# A three-helix minibinder against protein deglycase

The starting design, a 69-residue minibinder, lay with its first helix across the surface of a protein deglycase.

Target sequence: MAGKRALVILSKGAEEMETVIPVDVMRRAGIAVTLAGLTGKEPVQCSRNVVICPDASLEDASKQGPYDVVLLPGGMPGAQNLAEVRNIHRNYMYTLFCSICPTALLAHGIGFGSTVTTHPAMKDKMMAGDHYKYSEARVQKDGHYITSRGPGTSFEFALTIVEELMGAEVAAQVKAPLVLKD

Starting binder: GLSEEEEEREERRLYVRLLLSLMEIFLGNENFDDVDFIAEFAEENYPVMTDEQRRRLGRIKERLRRKQQ

Predicted starting complex, target first:
């Protein structure tokens, strides 16, 4: 099995479930996960006041690539701003931008042209300007981008990442002991 | 507390911090077109960058140039 590496970016106001669940699930799969604080190594107060200690500063972790996946949980900076971008080059390496709340993708013009899903409340904002195609799937994969609908889809989102990086057999092995409903 | 203008500048500086880190990540993955693409967004925010952020952007661009040779 190839050693797979994941970077999860953590900032003040992050959605705890969208952060912690993917970190937990990916580590169960044997993926080397770095939880990196946007502003440094200091503890981060998340959106529901859970305080999470990162493994490293993002500045340091960003220099220690490559990573097979980069995850942006909901609550990232710039989620409320619309970036004006018309074209996106697809990278040729498996860099998966995984945002459970994809407004960060929109704000930075990442993945324009892709099919994405969002929290239903964010659909109109995400679709403004016709940059993306919309899906109501709970998890949507299109090329190098995986998106999901919200905290309640975090397990499905994380297992999709595990399937992409480690394969269906590993994903099934990780899923079974989680005792997920349905 | 901070004025609305100061809060906007701090939020944009957080954007820049994230963009610079994504550029470094993509540079490490040798995704050079993505680095160039993200650099356009960072440059739109150049006026609000700290001196350190401007220097960091410069270092990223120099690494990109060297790797493309």
């Amino acid at each position: 099995m190839a050693g797979k590496r994941a970077l999860v970016i953590l900032s003040k106001g992050a959605e705890e479930m969208e952060t912690v669940i993917p970190v937990d699930v990916m580590r169960r799969a044997g993926i080397a996960v770095t939880l990196a604080g946007l502003t440094g190594k200091e503890p981060v107060q998340c959106s529901r006041n859970v305080v999470i200690c990162p493994d490293a500063s993002l500045e340091d972790a960003s220099k220690q690539g490559p990573y097979d996946v980069v995850l942006l949980p909901g609550g990232m900076p710039g989620a409320q701003n619309l970036a004006e971008v018309r074209n996106i080059h697809r990278n040729y390496m498996y860099t998966l931008f995984c945002s459970i709340c994809p407004t960060a993708l929109l704000a930075h013009g990442i993945g324009f042209g892709s099919t994405v899903t969002t929290h239903p409340a964010m659909k109109d904002k995400m679709m403004a300007g016709d940059h993306y195609k919309y899906s109501e799937a709970r998890v949507q994969k299109d090329g190098h981008y995986i998106t999901s609908r919200g905290p309640g889809t975090s397990f499905e989102f994380a297992l999709t990442i595990v399937e992409e990086l480690m394969g269906a057999e590993v994903a099934a092995q990780v899923k079974a002991p989680l005792v997920l409903k349905d | 507390g901070l004025s609305e203008e100061e809060e906007e500048r701090e939020e944009r500086r957080l954007y820049v911090r994230l963009l610079l880190s994504l550029m470094e990540i993509f540079l490490g993955n040798e995704n050079f077109d993505d680095v160039d693409f993200i650099a356009e967004f960072a440059e739109e925010n150049y006026p609000v960058m700290t001196d350190e952020q401007r220097r960091r952007l410069g270092r990223i661009k120099e690494r990109l140039r060297r790797k493309q040779q």

Binder L14, L18, L22, I25 and F26 formed a nonpolar stripe against target residues including L7, I9, L38, V70, M76 and F97. Nearby, binder Y15 and L19 met target H108. Helix 2 rested F37 and F41 on the stretch around target V85, while helix 3 approached target E59. All structures and binding effects described here are a computational model's estimates, plausible but never measured.

## Helix 2

With D34->N, the predicted affinity of the binder for the target rose. In helix 2, D34 had only grazed target H89, and the neutral asparagine found no lasting partner. The binder shifted, bringing its L18 against target L38 while F37 left target I88 and F41 left target V85. Removing a charge may have eased this repositioning, though no direct contact explained the gain. The change was kept.

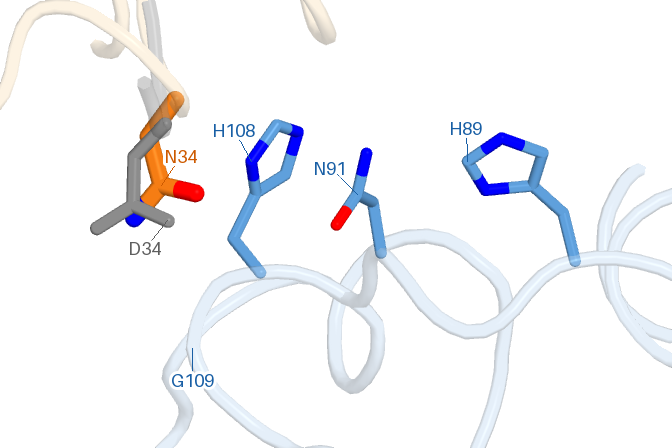
D34->N near target H89, N91, H108 and G109, with the old side chain gray, the new one orange and target residues blue. Here and below, any dashes link polar atoms that lie close in one sampled model; the text goes by what most predictions agree on, which may be fewer bonds.

In predicted binding, F41->L with E44->R had the advantage over the running best. Neither of these helix 2 positions had been in steady contact. The pose moved again and L41 settled against target H108, while R44 remained free. A smaller, branched side chain may have fitted better than the ring, but the charge reversal could also have contributed. Both changes were carried forward.

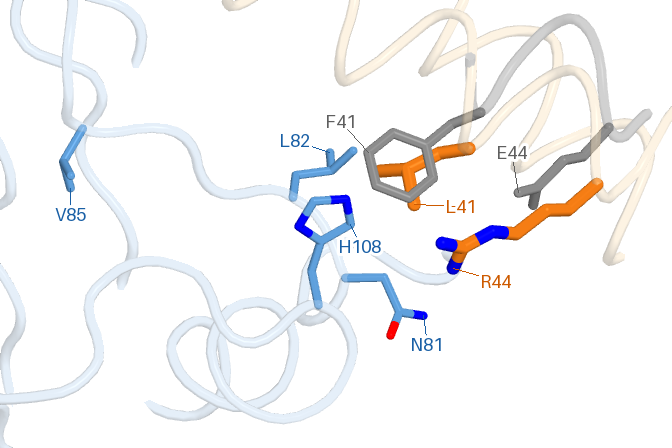
F41->L and E44->R with target N81, L82, V85 and H108.

## The target-facing side of helix 1

Introducing L22->D into the binder sharply decreased its predicted affinity. The leucine had lightly touched target I9 and V70, both on strands, and with aspartate the model could not place the binder reliably. Burying a carboxylate among nonpolar groups costs it its water without supplying a partner, which probably explains why so light a contact mattered. L22 was retained.

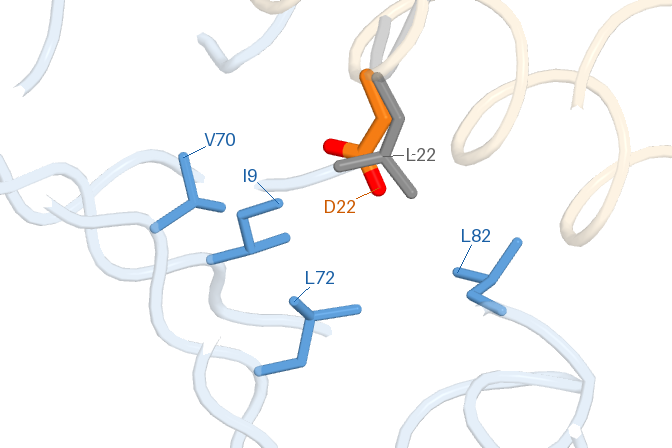
L22->D, laid onto the earlier design's pose, with target I9, V70, L72 and L82.

With S21->Q and D33->T, the binder was expected to bind much less avidly. S21 had sat against L58 on a target helix, whereas D33, in binder helix 2, had no regular partner. The variant gave no dependable pose. Glutamine may have been too long for the serine's space, although the two changes could not be separated, and neither was kept.

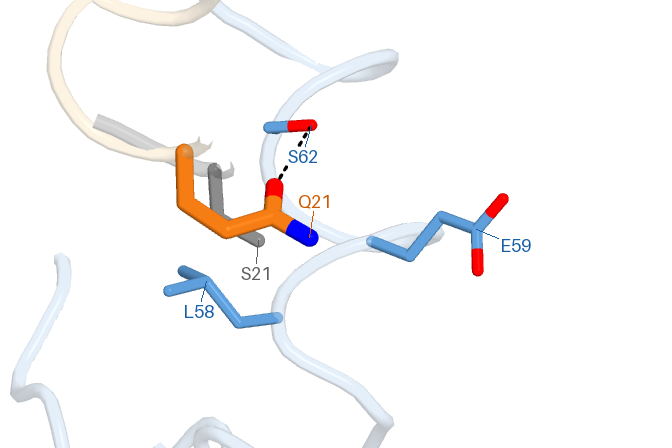
S21->Q with target L58, E59 and S62.

For the variant with L19->W and E30->R, computed affinity fell relative to the running best. L19 had by then no steady contact, and the tryptophan reached target L82 and H108. Binder position 30, in a loop, stayed unengaged. Binder N31 and N34 picked up target Y92 and I88, respectively, but binder F37 lost H108. The bulky indole may have displaced a better arrangement, though the arginine could have shared the blame. The pair was dropped.

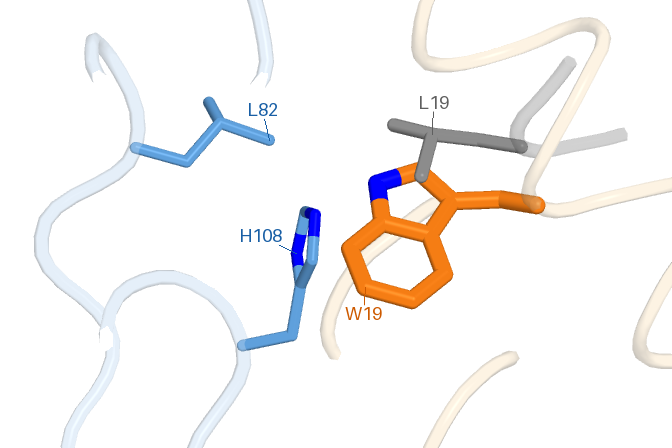
L19->W with target L82 and H108.

Applied to the running best, L14->I with L18->A strongly disfavored binding in the model. L14 had covered target L38 and P77, and L18 had nestled among target I9, L38 and M76. No convincing complex emerged without them. Alanine would leave much of that nonpolar patch unfilled, and isoleucine branches closer to the backbone than leucine, so either change could have spoiled the fit. Both leucines stayed.

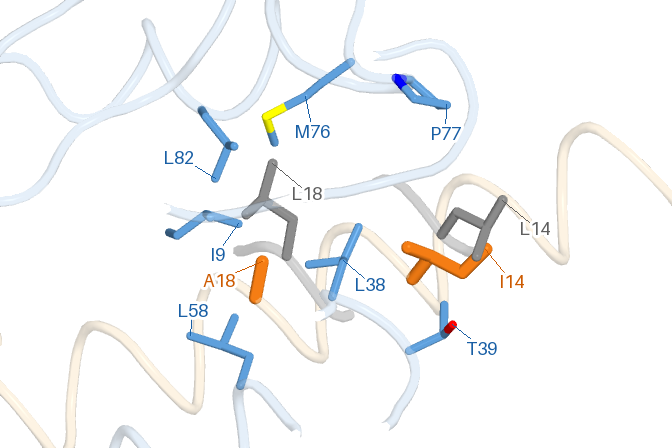
L14->I and L18->A with target I9, L38, T39, L58, M76, P77 and L82.

With L19->A, predicted affinity rose. Where leucine had made no steady contact, alanine just brushed target H108. The binder repositioned, and its Y15 exchanged target G78 for Q80 and A107, hydrogen bonding to the A107 backbone, although binder F37 lost H108. Taken with the tryptophan variant, this suggested that a small residue at 19 left room for its neighbors to seat themselves. A19 joined the running best.

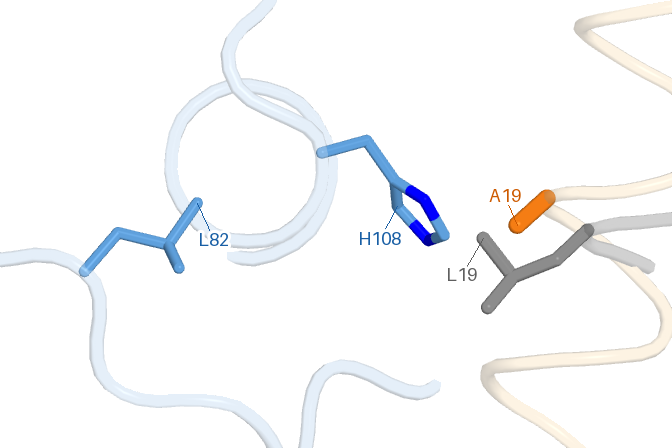
L19->A with target L82 and H108.

## The flanking helices

F37->Y against the running best gave the predicted advantage to the running best. From helix 2, the phenylalanine had contacted target V85, R90, G109 and F112. Tyrosine kept V85 and G109 but traded the others for R86 and I88, with a hydrogen bond to the R86 backbone. Binder L22 also lost target I110, and binder L41 lost target Q80 and L82. Accommodating the hydroxyl apparently cost more packing than the new bond repaid, and F37 remained.

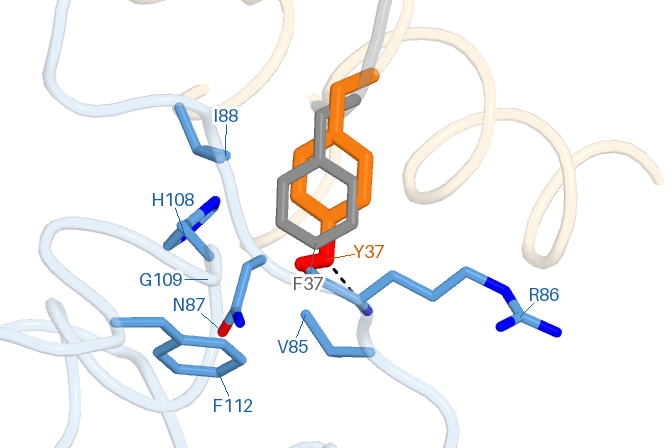
F37->Y with target V85, R86, N87, I88, H108, G109 and F112.

Introducing F32->Y left predicted affinity essentially unchanged. Neither ring engaged the target from this helix 2 position, so the added hydroxyl presumably had no interface to disturb. The change was not adopted.

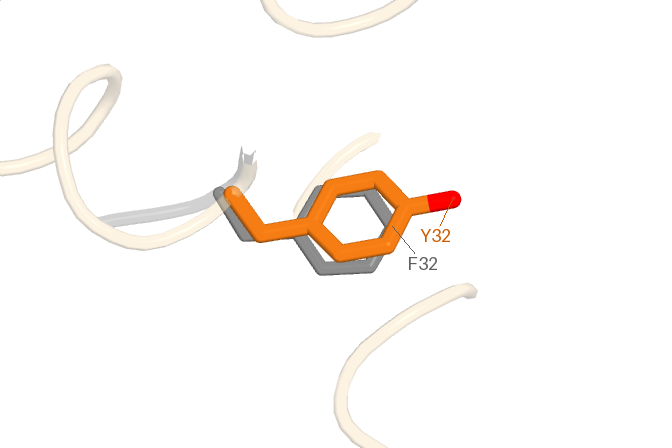
F32->Y, with no target residue close enough to be drawn.

With E52->K, the binder was expected to bind much as before. The helix 3 glutamate had lain near the like charge of target E59, and lysine turned this into a salt bridge. Exposed ion pairs compete with water and restrict flexible side chains, which may explain the lack of benefit. E52 stayed for the time being.

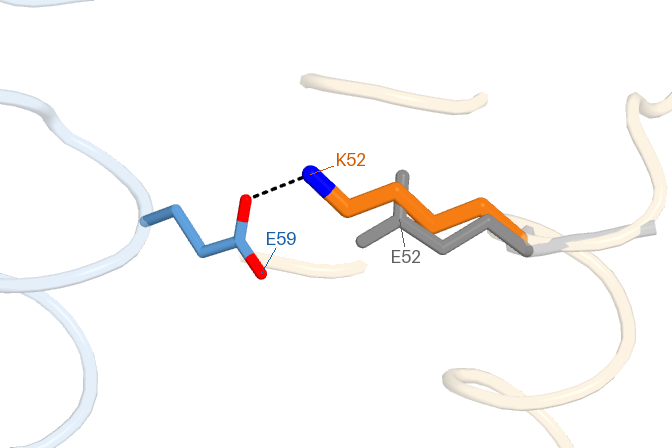
E52->K with target E59.

## Polar contacts around the nonpolar stripe

For the Y15->D variant, computed affinity fell steeply. The helix 1 tyrosine had lain against target Q80, A107 and H108 and bonded to the A107 backbone, but aspartate held only Q80. Binder E40 gained a salt bridge to target R86 and binder R44 a bond to the target E84 backbone, while binder L22 and F37 lost target I110 and F112. A short, charged group seemed unable to replace the ring's surface and reach. The change was discarded.

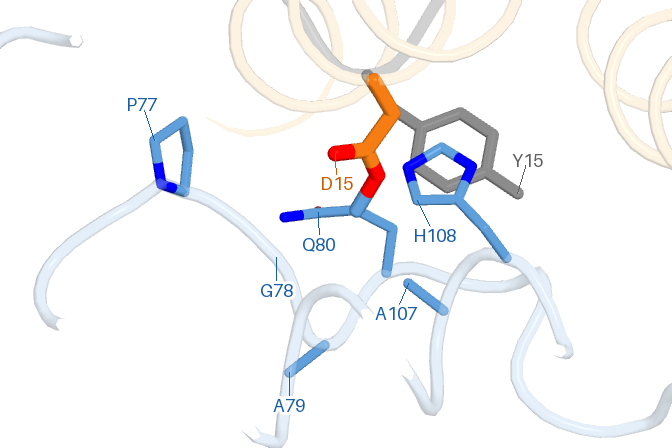
Y15->D with target P77, G78, A79, Q80, A107 and H108.

Applied to the running best, S21->A disfavored predicted binding. Alanine touched target L58 just as serine had. Elsewhere, binder L14 gained target L38, and binder L41 lost its backbone hydrogen bond to target Q80. The local contacts did not explain the decline, though serine's size and polarity may have suited the site together. S21 was retained.

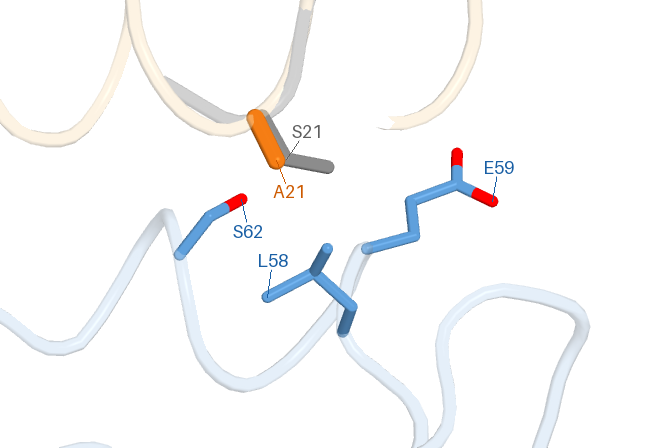
S21->A with target L58, E59 and S62.

With D36->E and E52->R, predicted affinity rose. Position 36, in helix 2, had no stable target contact in either form, while R52 replaced the repulsion from target E59 with a salt bridge. Lysine had made that bridge without benefit, so charge reversal alone was an unlikely explanation. Arginine's broader hydrogen-bonding group, or glutamate's greater preference for helices, may have helped. Both changes were kept.

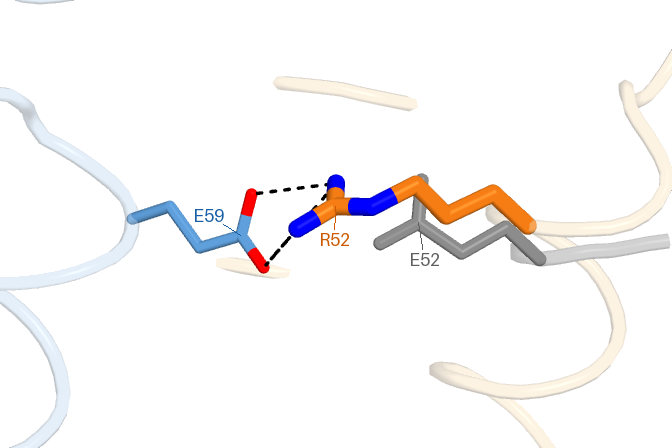
E52->R with target E59.

Between the running best and F37->Y with N45->Q, the computed advantage went to the running best. Tyrosine kept target G109 but again lost F112. Further along helix 2, N45 had hydrogen bonded to target Q80, whereas the longer glutamine leaned on target L82. Binder Y15 and L41 also lost their links to Q80. The result agreed with that of F37->Y alone, leaving the effect of glutamine uncertain, and neither change was adopted.

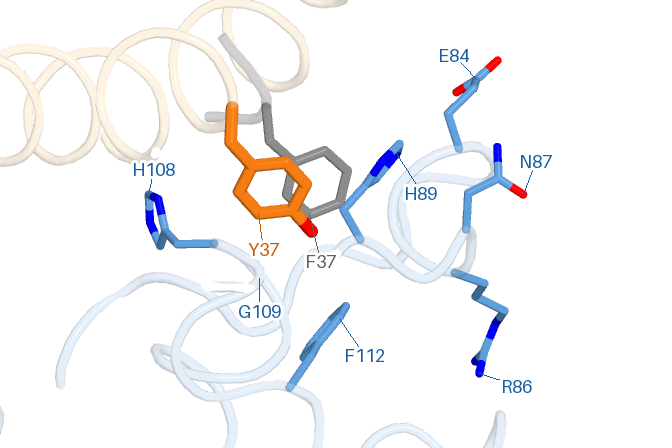
F37->Y with target E84, R86, N87, H89, H108, G109 and F112.

Introducing S21->A and P47->D greatly decreased predicted affinity. A21 still touched target L58, and position 47, in helix 2, stayed clear of the target. Binder L41 again lost its bond to target Q80. Binder F37 and E40 gained target I88 and R86, but binder R56 came near the like charge of target K63. The drop exceeded that for S21->A alone, hinting that replacing the proline altered the binder's shape, although the running best had changed in between. The pair was set aside.

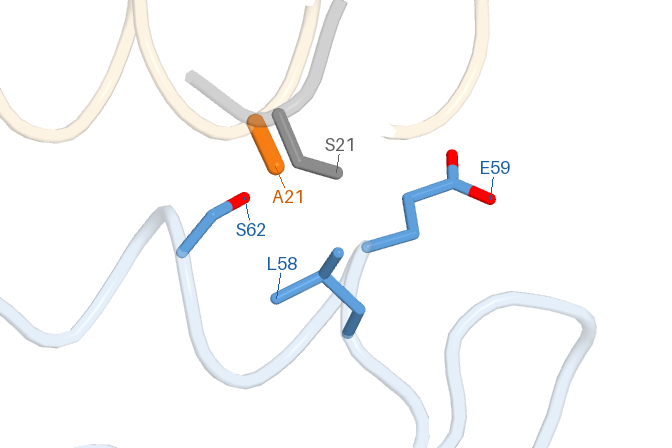
S21->A with target L58, E59 and S62.

## What the target wants

The best design overall combined L19->A, D34->N, D36->E, F41->L, E44->R and E52->R. It had a confidently modelled interface and was predicted to bind far better than the start.

Final binder: GLSEEEEEREERRLYVRLALSLMEIFLGNENFDNVEFIAELAERNYPVMTDRQRRRLGRIKERLRRKQQ

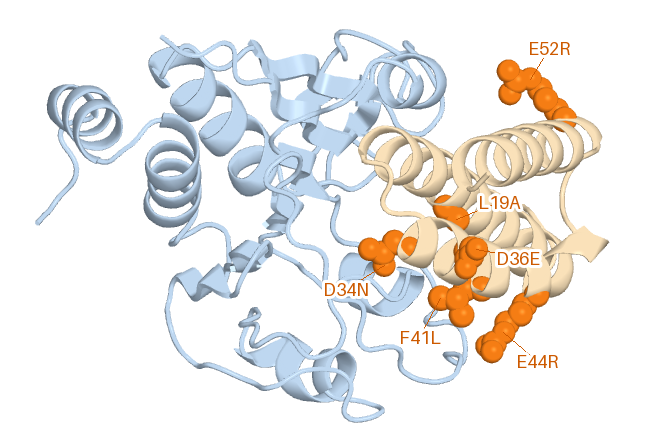
The final complex, with the target pale blue, the binder pale orange and side chains that differ from the start as orange spheres.

The predictions favored a nonpolar stripe on binder helix 1, with leucines at 14 and 18 over target L38 and M76, and another at 22 against target H108 and I110. Binder I25 and F26 extended it onto the target's strands, though neither was varied. Position 15 did best with tyrosine reaching the target A107 backbone, position 19 with a small alanine, and position 21 with serine beside target L58.

On helix 2, the model preferred phenylalanine at 37, against target G109 and F112. The best design also placed L41 on target L82 and H108, bonded N45 to target Q80, and paired R52 with target E59, although none of these was tested in isolation. The predictions argued against aspartate at 15 or 22, a hydroxyl on the ring at 37, alanine at 21 and, less certainly, bulk at 19 or 21 and a shortened side chain at 18. New hydrogen bonds and salt bridges did not make up for lost packing.